Interviewer: The target is a glutaredoxin domain-containing protein from Armatimonadota: MKILVYSTDWCSDCVRSKRLLKREGLVFQEIDIEEVPHSEDEMKVLNGGSRKIPTILIESESGRDILIEPSDPDLKSALNRHRTNG

The starting nanobody, numbered sequentially along its chain, is: EVQLVESGGGLVQPGGSLRLSCAASGRSFSSNSMGWYRQAPGKGRELVAGISGVEGRTGYADSVKGRFTISRDNAKNTLYLQMNSLRPEDTAVYYCAFLSIYFGGGPFIPEIYWGQGTLVTVSS

Co-folded model of the target and the binder:
């Protein structure tokens, strides 16, 4: 299971979601949309047009989930799907 | 690599309609997020509409909601933008965008690909 998080430093929802990932013992890649060139456009296209952070991509052999500003329960549910299916 | 070719632009009167197409080659669309951007003279490029991955979730800029519809045909590898009730402020070069995210043994490598653009002019 691989995880990508689009975020910024000032985003409290991003901090909350990253904290959950860390509590679950998961390693994740971060992209700061204010520092990394073109990454805001990447995130908007990934979201289907929304500039909402955090945007979290979860990918495993069982597939890909894209989460837009997820609640902690929704994020945990998605993580469990990727653990259970592969 | 991915190559994107936009078509369907042209001159149209206010209130008119156009349908833009973006044909892709090099990769299948089926699981990739895509979008339409536009750039008016002297302005920055802005997202107009997007369609996400396999879920097909769509989103629109406030300025085009209710007038524009994004869709795609995965069998034809083609993205569409139906533009209705066109206004002079919709005048711009419209660009197709394709997001590729490599998933392999290493880190994610997101790459956004742009088409050449198609000009839409809305004028009396």
């Amino acid at each position: 299971m691989k995880i990508l998080v689009y975020s910024t430093d000032w985003c409290s929802d991003c901090v909350r979601s990253k904290r959950l990932l860390k509590r679950e013992g998961l390693v994740f890649q971060e992209i700061d949309i204010e520092e990394v060139p073109h990454s805001e456009d990447e995130m908007k296209v990934l979201n289907g047009g929304s500039r909402k952070i955090p945007t979290i991509l979860i990918e495993s052999e069982s597939g890909r989930d894209i989460l837009i500003e997820p609640s902690d329960p929704d994020l945990k549910s998605a993580l469990n799907r990727h653990r259970t299916n592969g | 690599e991915v190559q994107l070719v936009e078509s369907g632009g042209g001159l149209v009167q206010p209130g008119g309609s156009l349908r833009l197409s973006c044909a892709a080659s090099g990769r299948s669309f089926s699981s990739n997020s895509m979008g339409w951007y536009r750039q008016a003279p002297g302005k920055g490029r802005e997202l107009v509409a997007g369609i996400s991955g396999v879920e097909g979730r769509t989103g629109y800029a406030d300025s085009v909601k209710g007038r524009f519809t994004i869709s795609r045909d995965n069998a034809k590898n083609t993205l569409y933008l139906q533009m209705n009730s066109l206004r002079p402020e919709d005048t711009a070069v419209y660009y197709c965008a394709f997001l590729s995210i490599y998933f392999g043994g290493g880190p994610f490598i997101p790459e956004i690909y742009w088409g050449q653009g198609t000009l839409v002019t809305v004028s009396s």

Designer: Every structure and every effect of a sequence change here is computed, not measured.

Interviewer: Binder S52, in CDR2, lightly touches target V45 through G48. What should S to D at position 52 do to binding?

Designer: Probably strengthen it, so this becomes the reference. D52 packs against target N47, while binder V54 gains target R64 and I66, and binder R57 hydrogen-bonds to that isoleucine's backbone. Aspartate may settle the whole loop.

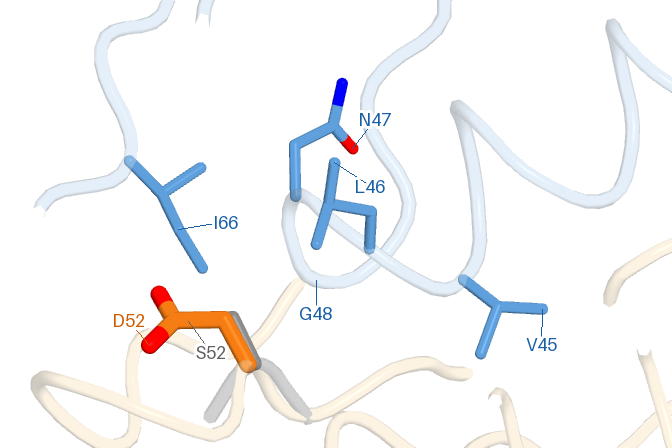
S to D at position 52 near target V45 through G48 and I66, with the old side chain gray, the new orange and the target blue. These views use one predicted model apiece and draw its polar contacts as dashes; a bond that most other predictions lack is treated as absent in the text.

Interviewer: Binder I112, in CDR3, rests against target D41 and E42. Should we expect improvement from I to F at position 112?

Designer: No, expect a steep decline, with no reliable pose. The ring may be too bulky against this helix.

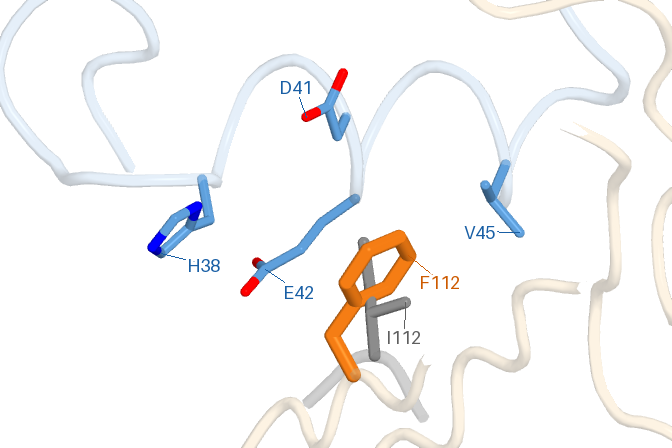
I to F at position 112 near target H38, D41, E42 and V45.

Interviewer: Binder P107, in CDR3, grazes target K2 and Q29. Does P to Y at position 107 improve affinity?

Designer: Yes, predicted affinity improves, giving a new reference. Tyrosine only brushes target Q29, and binder G106 loses its backbone hydrogen bond to target K2. Removing proline may let the loop sit more comfortably.

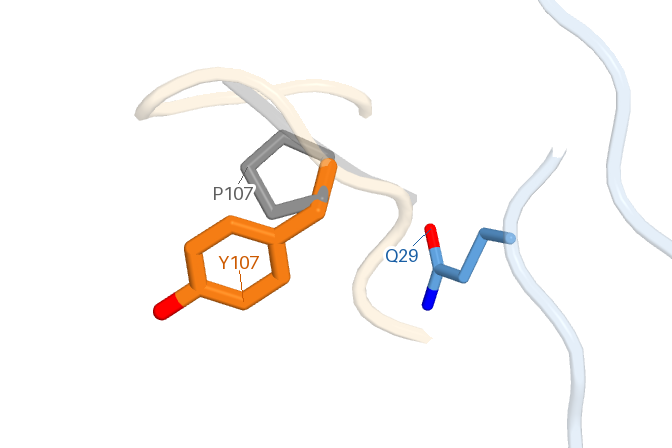
P to Y at position 107 near target Q29.

Interviewer: With that tyrosine just brushing target Q29, is Y to H at position 107 stronger or weaker?

Designer: Neither, it is predicted to be about on par, so tyrosine stays. Histidine makes the same faint contact, suggesting the particular ring matters little.

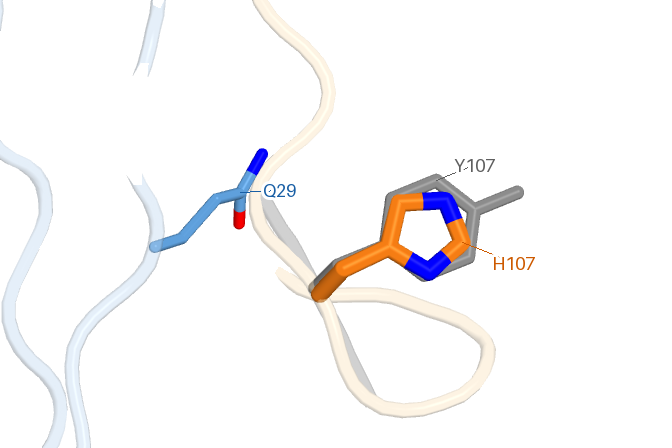
Y to H at position 107 near target Q29.

Interviewer: Take I to V at position 51, G to F at 59 and F to P at 108. In CDR2, I51 grazes target V45 and G48, and G59 pairs backbones with target G48. In CDR3, F108 lies against target K2, I3, L4, Q29, L57 and E59, hydrogen-bonding through its backbone to Q29. Is this variant weaker?

Designer: Yes, far weaker in prediction, without a dependable pose. Proline lacks both the aromatic ring and a backbone NH, though any of the changes could contribute.

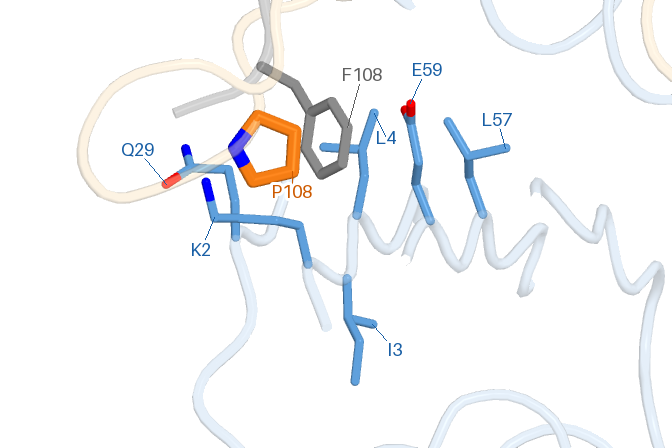
F to P at position 108 near target K2, I3, L4, Q29, L57 and E59.

Interviewer: Now G to T at position 50, F to Q at 103 and P to I at 110. In CDR2, G50 skims target G48 and G49; in CDR3, F103 rests on target K2, and P110 on target E42. Does affinity rise?

Designer: No, predicted affinity falls. Threonine packs against target G48, glutamine hydrogen-bonds to target E59 and isoleucine reaches target L4. But binder S33 loses target L46, and binder V54 loses target I66. The new contacts may cost established ones.

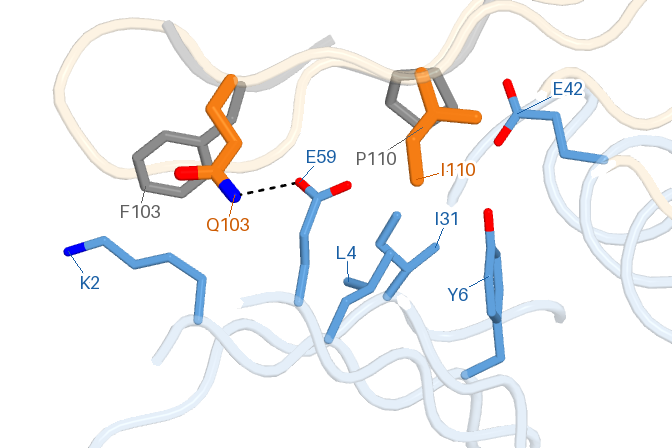
P to I at position 110 and F to Q at 103 near target K2, L4, Y6, I31, E42 and E59.

Interviewer: What would you expect from G to L at position 50 alone, beside target G48 and G49?

Designer: Probably much weaker binding. Leucine presses on target V45 and G48, while the binder's framework loses contacts: Y37 with target D41, and L47 with target G49. It seems to wedge the surfaces apart.

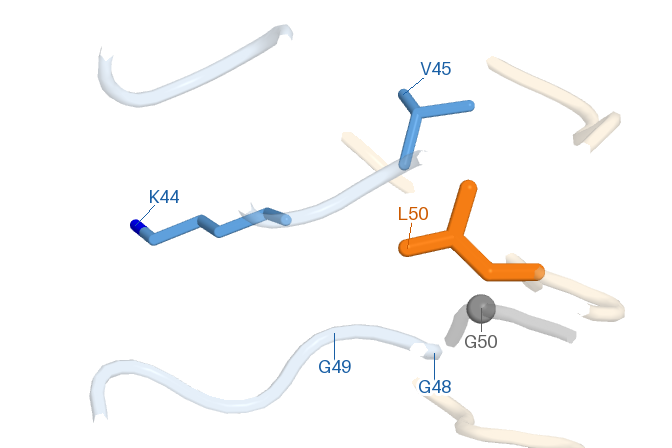
G to L at position 50 near target K44, V45, G48 and G49.

Interviewer: Consider S to Y at position 33, G to N at 59 and I to Q at 101. In CDR1, S33 hydrogen-bonds to the backbone of target V45 and L46. Binder G59 pairs with target G48, and CDR3's I101 covers target L46 and L57, with a backbone hydrogen bond to target R64. Should the binder improve?

Designer: No, expect a large decline, with no trustworthy pose. Crowding at 33 or 59, or a polar group against the leucines, could each be responsible.

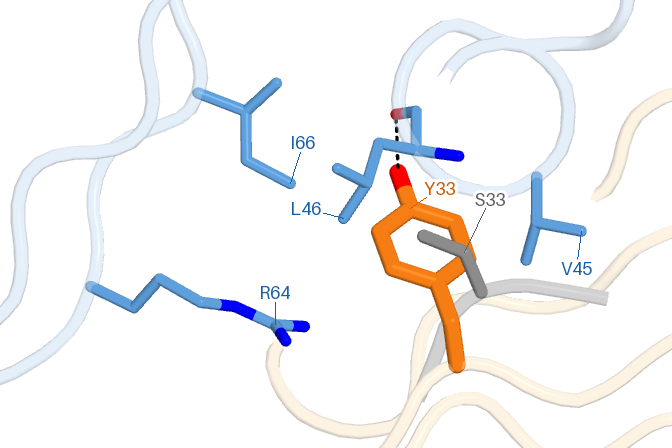
S to Y at position 33 near target V45, L46, R64 and I66.

Interviewer: Does G to A at position 50, by target G48 and G49, improve affinity?

Designer: No, predicted affinity is about steady, and glycine stays. Alanine meets target G48 without displacing other contacts. Apparently a methyl fits where leucine does not.

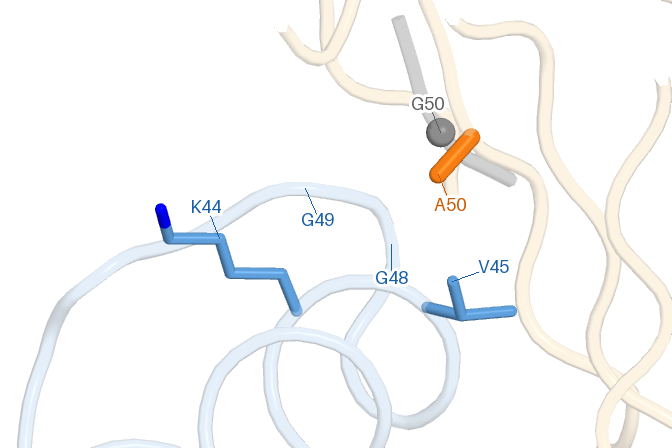
G to A at position 50 near target K44, V45, G48 and G49.

Interviewer: In CDR3, take Y to R at position 102, F to W at 103 and Y to Q at 107. Y102 has no consistent contact, F103 rests on target K2, and Y107 grazes target Q29. Stronger or weaker?

Designer: Stronger, as predicted, and all three enter the reference. The contacts stay essentially the same, so they neither explain the gain nor single out a change.

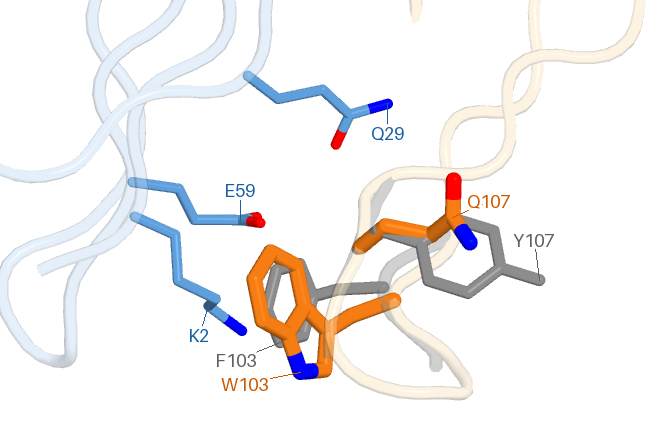
F to W at position 103 and Y to Q at 107 near target K2, Q29 and E59.

Interviewer: Next come G to S at position 50, G to V at 59 and I to T at 101. The glycines adjoin target G48, and the isoleucine covers target L46 and L57. Is binding weaker?

Designer: Yes, the prediction is much weaker, with no reliable pose. Valine might disturb the backbone pairing and threonine offers less hydrophobic surface, but the effects cannot be separated.

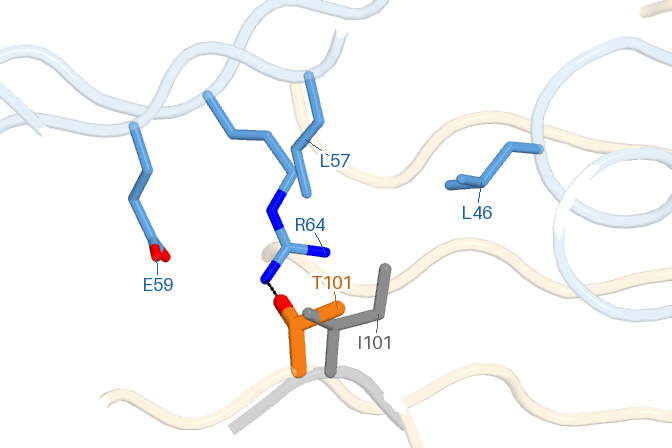
I to T at position 101 near target L46, L57, E59 and R64.

Interviewer: Binder F108 spans target K2, I3, L4, Q29, L57 and E59. Does F to H at position 108 gain affinity?

Designer: No, it reduces predicted affinity. Histidine adds hydrogen bonds to target Q29 and E59 but no longer packs on them or on L57. These strands seem to prefer phenylalanine's nonpolar face.

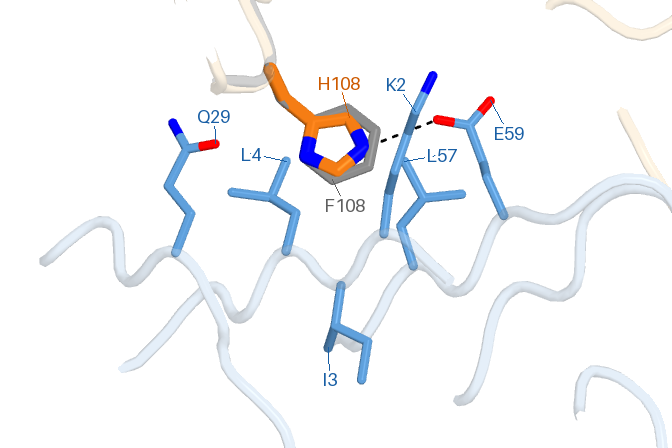
F to H at position 108 near target K2, I3, L4, Q29, L57 and E59.

Interviewer: Binder S33 hydrogen-bonds to the backbone of target V45 and L46. What should S to K at position 33 do?

Designer: Probably weaken binding greatly. Lysine keeps only the bond to L46, while binder D52 and V54 lose their packing on the target. The long chain likely pushes CDR2 aside.

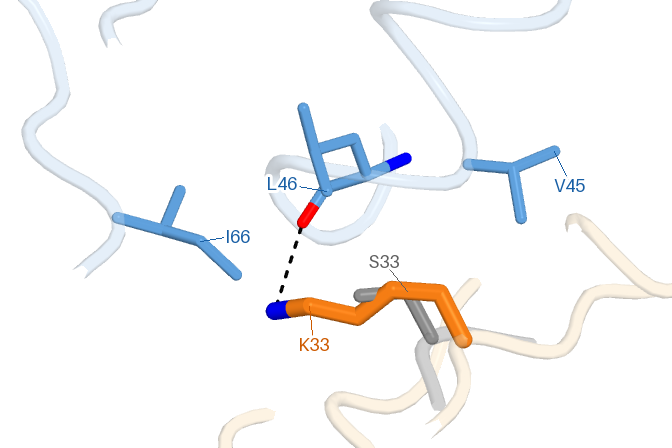
S to K at position 33 near target V45, L46 and I66.

Interviewer: Binder A97, at the base of CDR3, just reaches target V45. Should A to L at position 97 help?

Designer: No, expect a sharp decline. Leucine packs on that valine, but binder Y37 loses it, and binder D52 loses target N47. The space appears already filled.

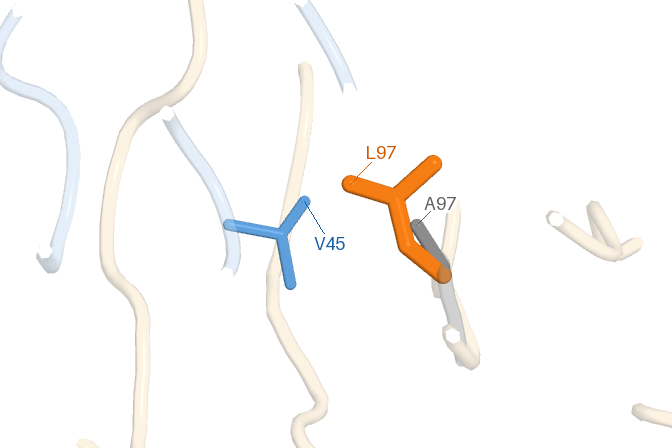
A to L at position 97 near target V45.

Interviewer: Binder M34, in CDR1, also grazes target V45. Does M to Y at position 34 improve affinity?

Designer: No, predicted affinity drops, with no contact change to explain it. This position usually points into the nanobody's core, where tyrosine may fit poorly.

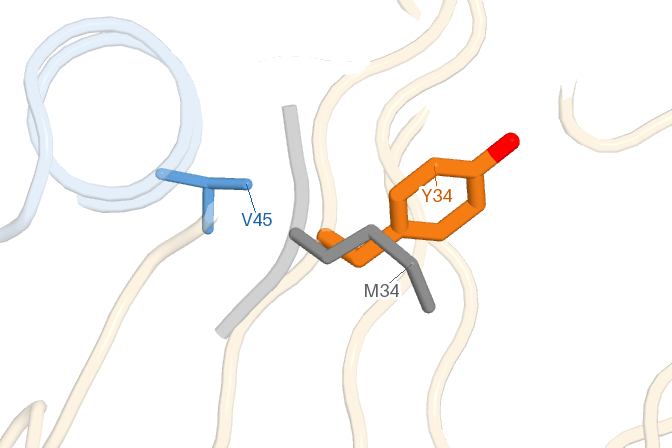
M to Y at position 34 near target V45.

Interviewer: Take A to G at position 97, L to F at 99 and F to W at 108. In CDR3, A97 grazes target V45, L99 rests on target E42, V45 and L46, and F108 covers the target's strands. Stronger or weaker?

Designer: Far weaker in prediction, with no dependable pose. The larger rings may overfill their sites, though no change is isolated.

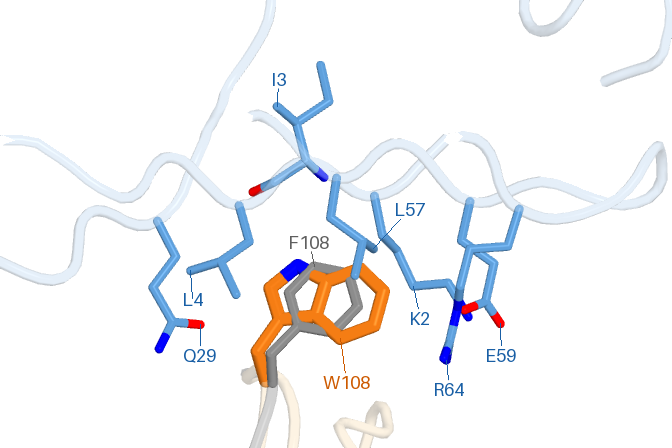
F to W at position 108 near target K2, I3, L4, Q29, L57, E59 and R64.

Interviewer: Consider S to Y at position 31, S to W at 33 and G to D at 53. In CDR1, S31 brushes target R64 and S33 bonds to target V45 and L46; in CDR2, G53 brushes target I66. Is this weaker?

Designer: Yes, it is expected to be much weaker. Tyrosine and aspartate find no lasting contact. Tryptophan reaches target R64 and I66 but lacks serine's hydrogen bonds, and binder D52 and V54 lose contacts. Bulk at 33 is again a plausible cause.

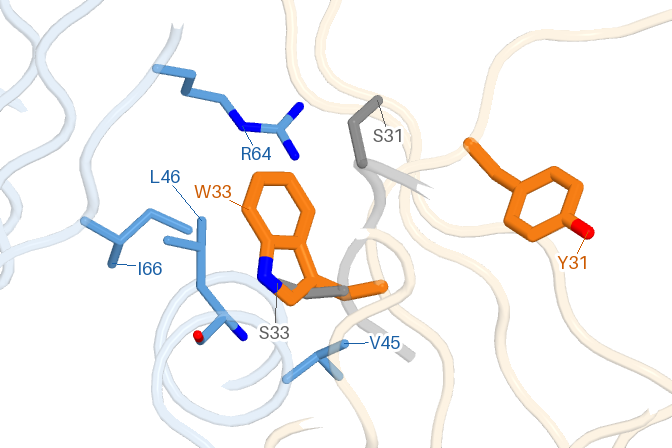
S to W at position 33 and S to Y at 31 near target V45, L46, R64 and I66.

Interviewer: Take G to F at position 35, D to S at 52 and F to P at 108. CDR1's G35 skims target V45, binder D52 packs on target N47, and binder F108 covers the strands. Does affinity rise?

Designer: No, predicted affinity falls steeply, with no reliable pose. The variant undoes the helpful aspartate, removes the ring at 108 and may crowd target V45; each could contribute.

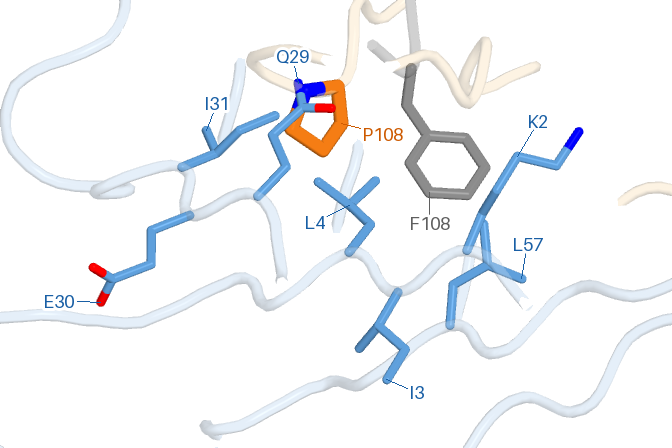
F to P at position 108, laid onto the reference pose, near target K2, I3, L4, Q29, E30, I31 and L57.

Interviewer: Which design comes out best?

Designer: The one carrying D52, R102, W103 and Q107, with a confidently modelled interface and far better predicted binding than the start: EVQLVESGGGLVQPGGSLRLSCAASGRSFSSNSMGWYRQAPGKGRELVAGIDGVEGRTGYADSVKGRFTISRDNAKNTLYLQMNSLRPEDTAVYYCAFLSIRWGGGQFIPEIYWGQGTLVTVSS

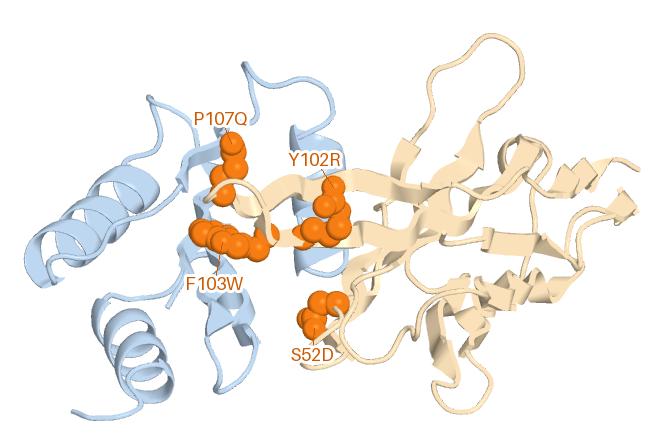
The final complex, target pale blue and binder pale orange, with side chains that differ from the start as orange spheres.

Interviewer: What does this target want from a binder?

Designer: The predictions favor a close fit around the target's helix from D41 to N47. Binder Y37 hydrogen-bonds to target D41, S33 bonds to the helix backbone, and nonpolar L99, I101, P110 and I112 pack along it. Aspartate at 52 suits target N47, with binder V54 and R57 reaching target I66. On the target's strands, they favor phenylalanine at 108 over a polar ring, while neighboring 107 tolerates several side chains.

They favor keeping binder positions 33, 50 and 97 small, and avoiding larger rings at 34 and 112. Binder G59's backbone pairing with target G48 and I101's hydrophobic contact look worth preserving, though both are only changed in combinations. Above all, avoid bulk that adds one contact while dislodging its neighbors.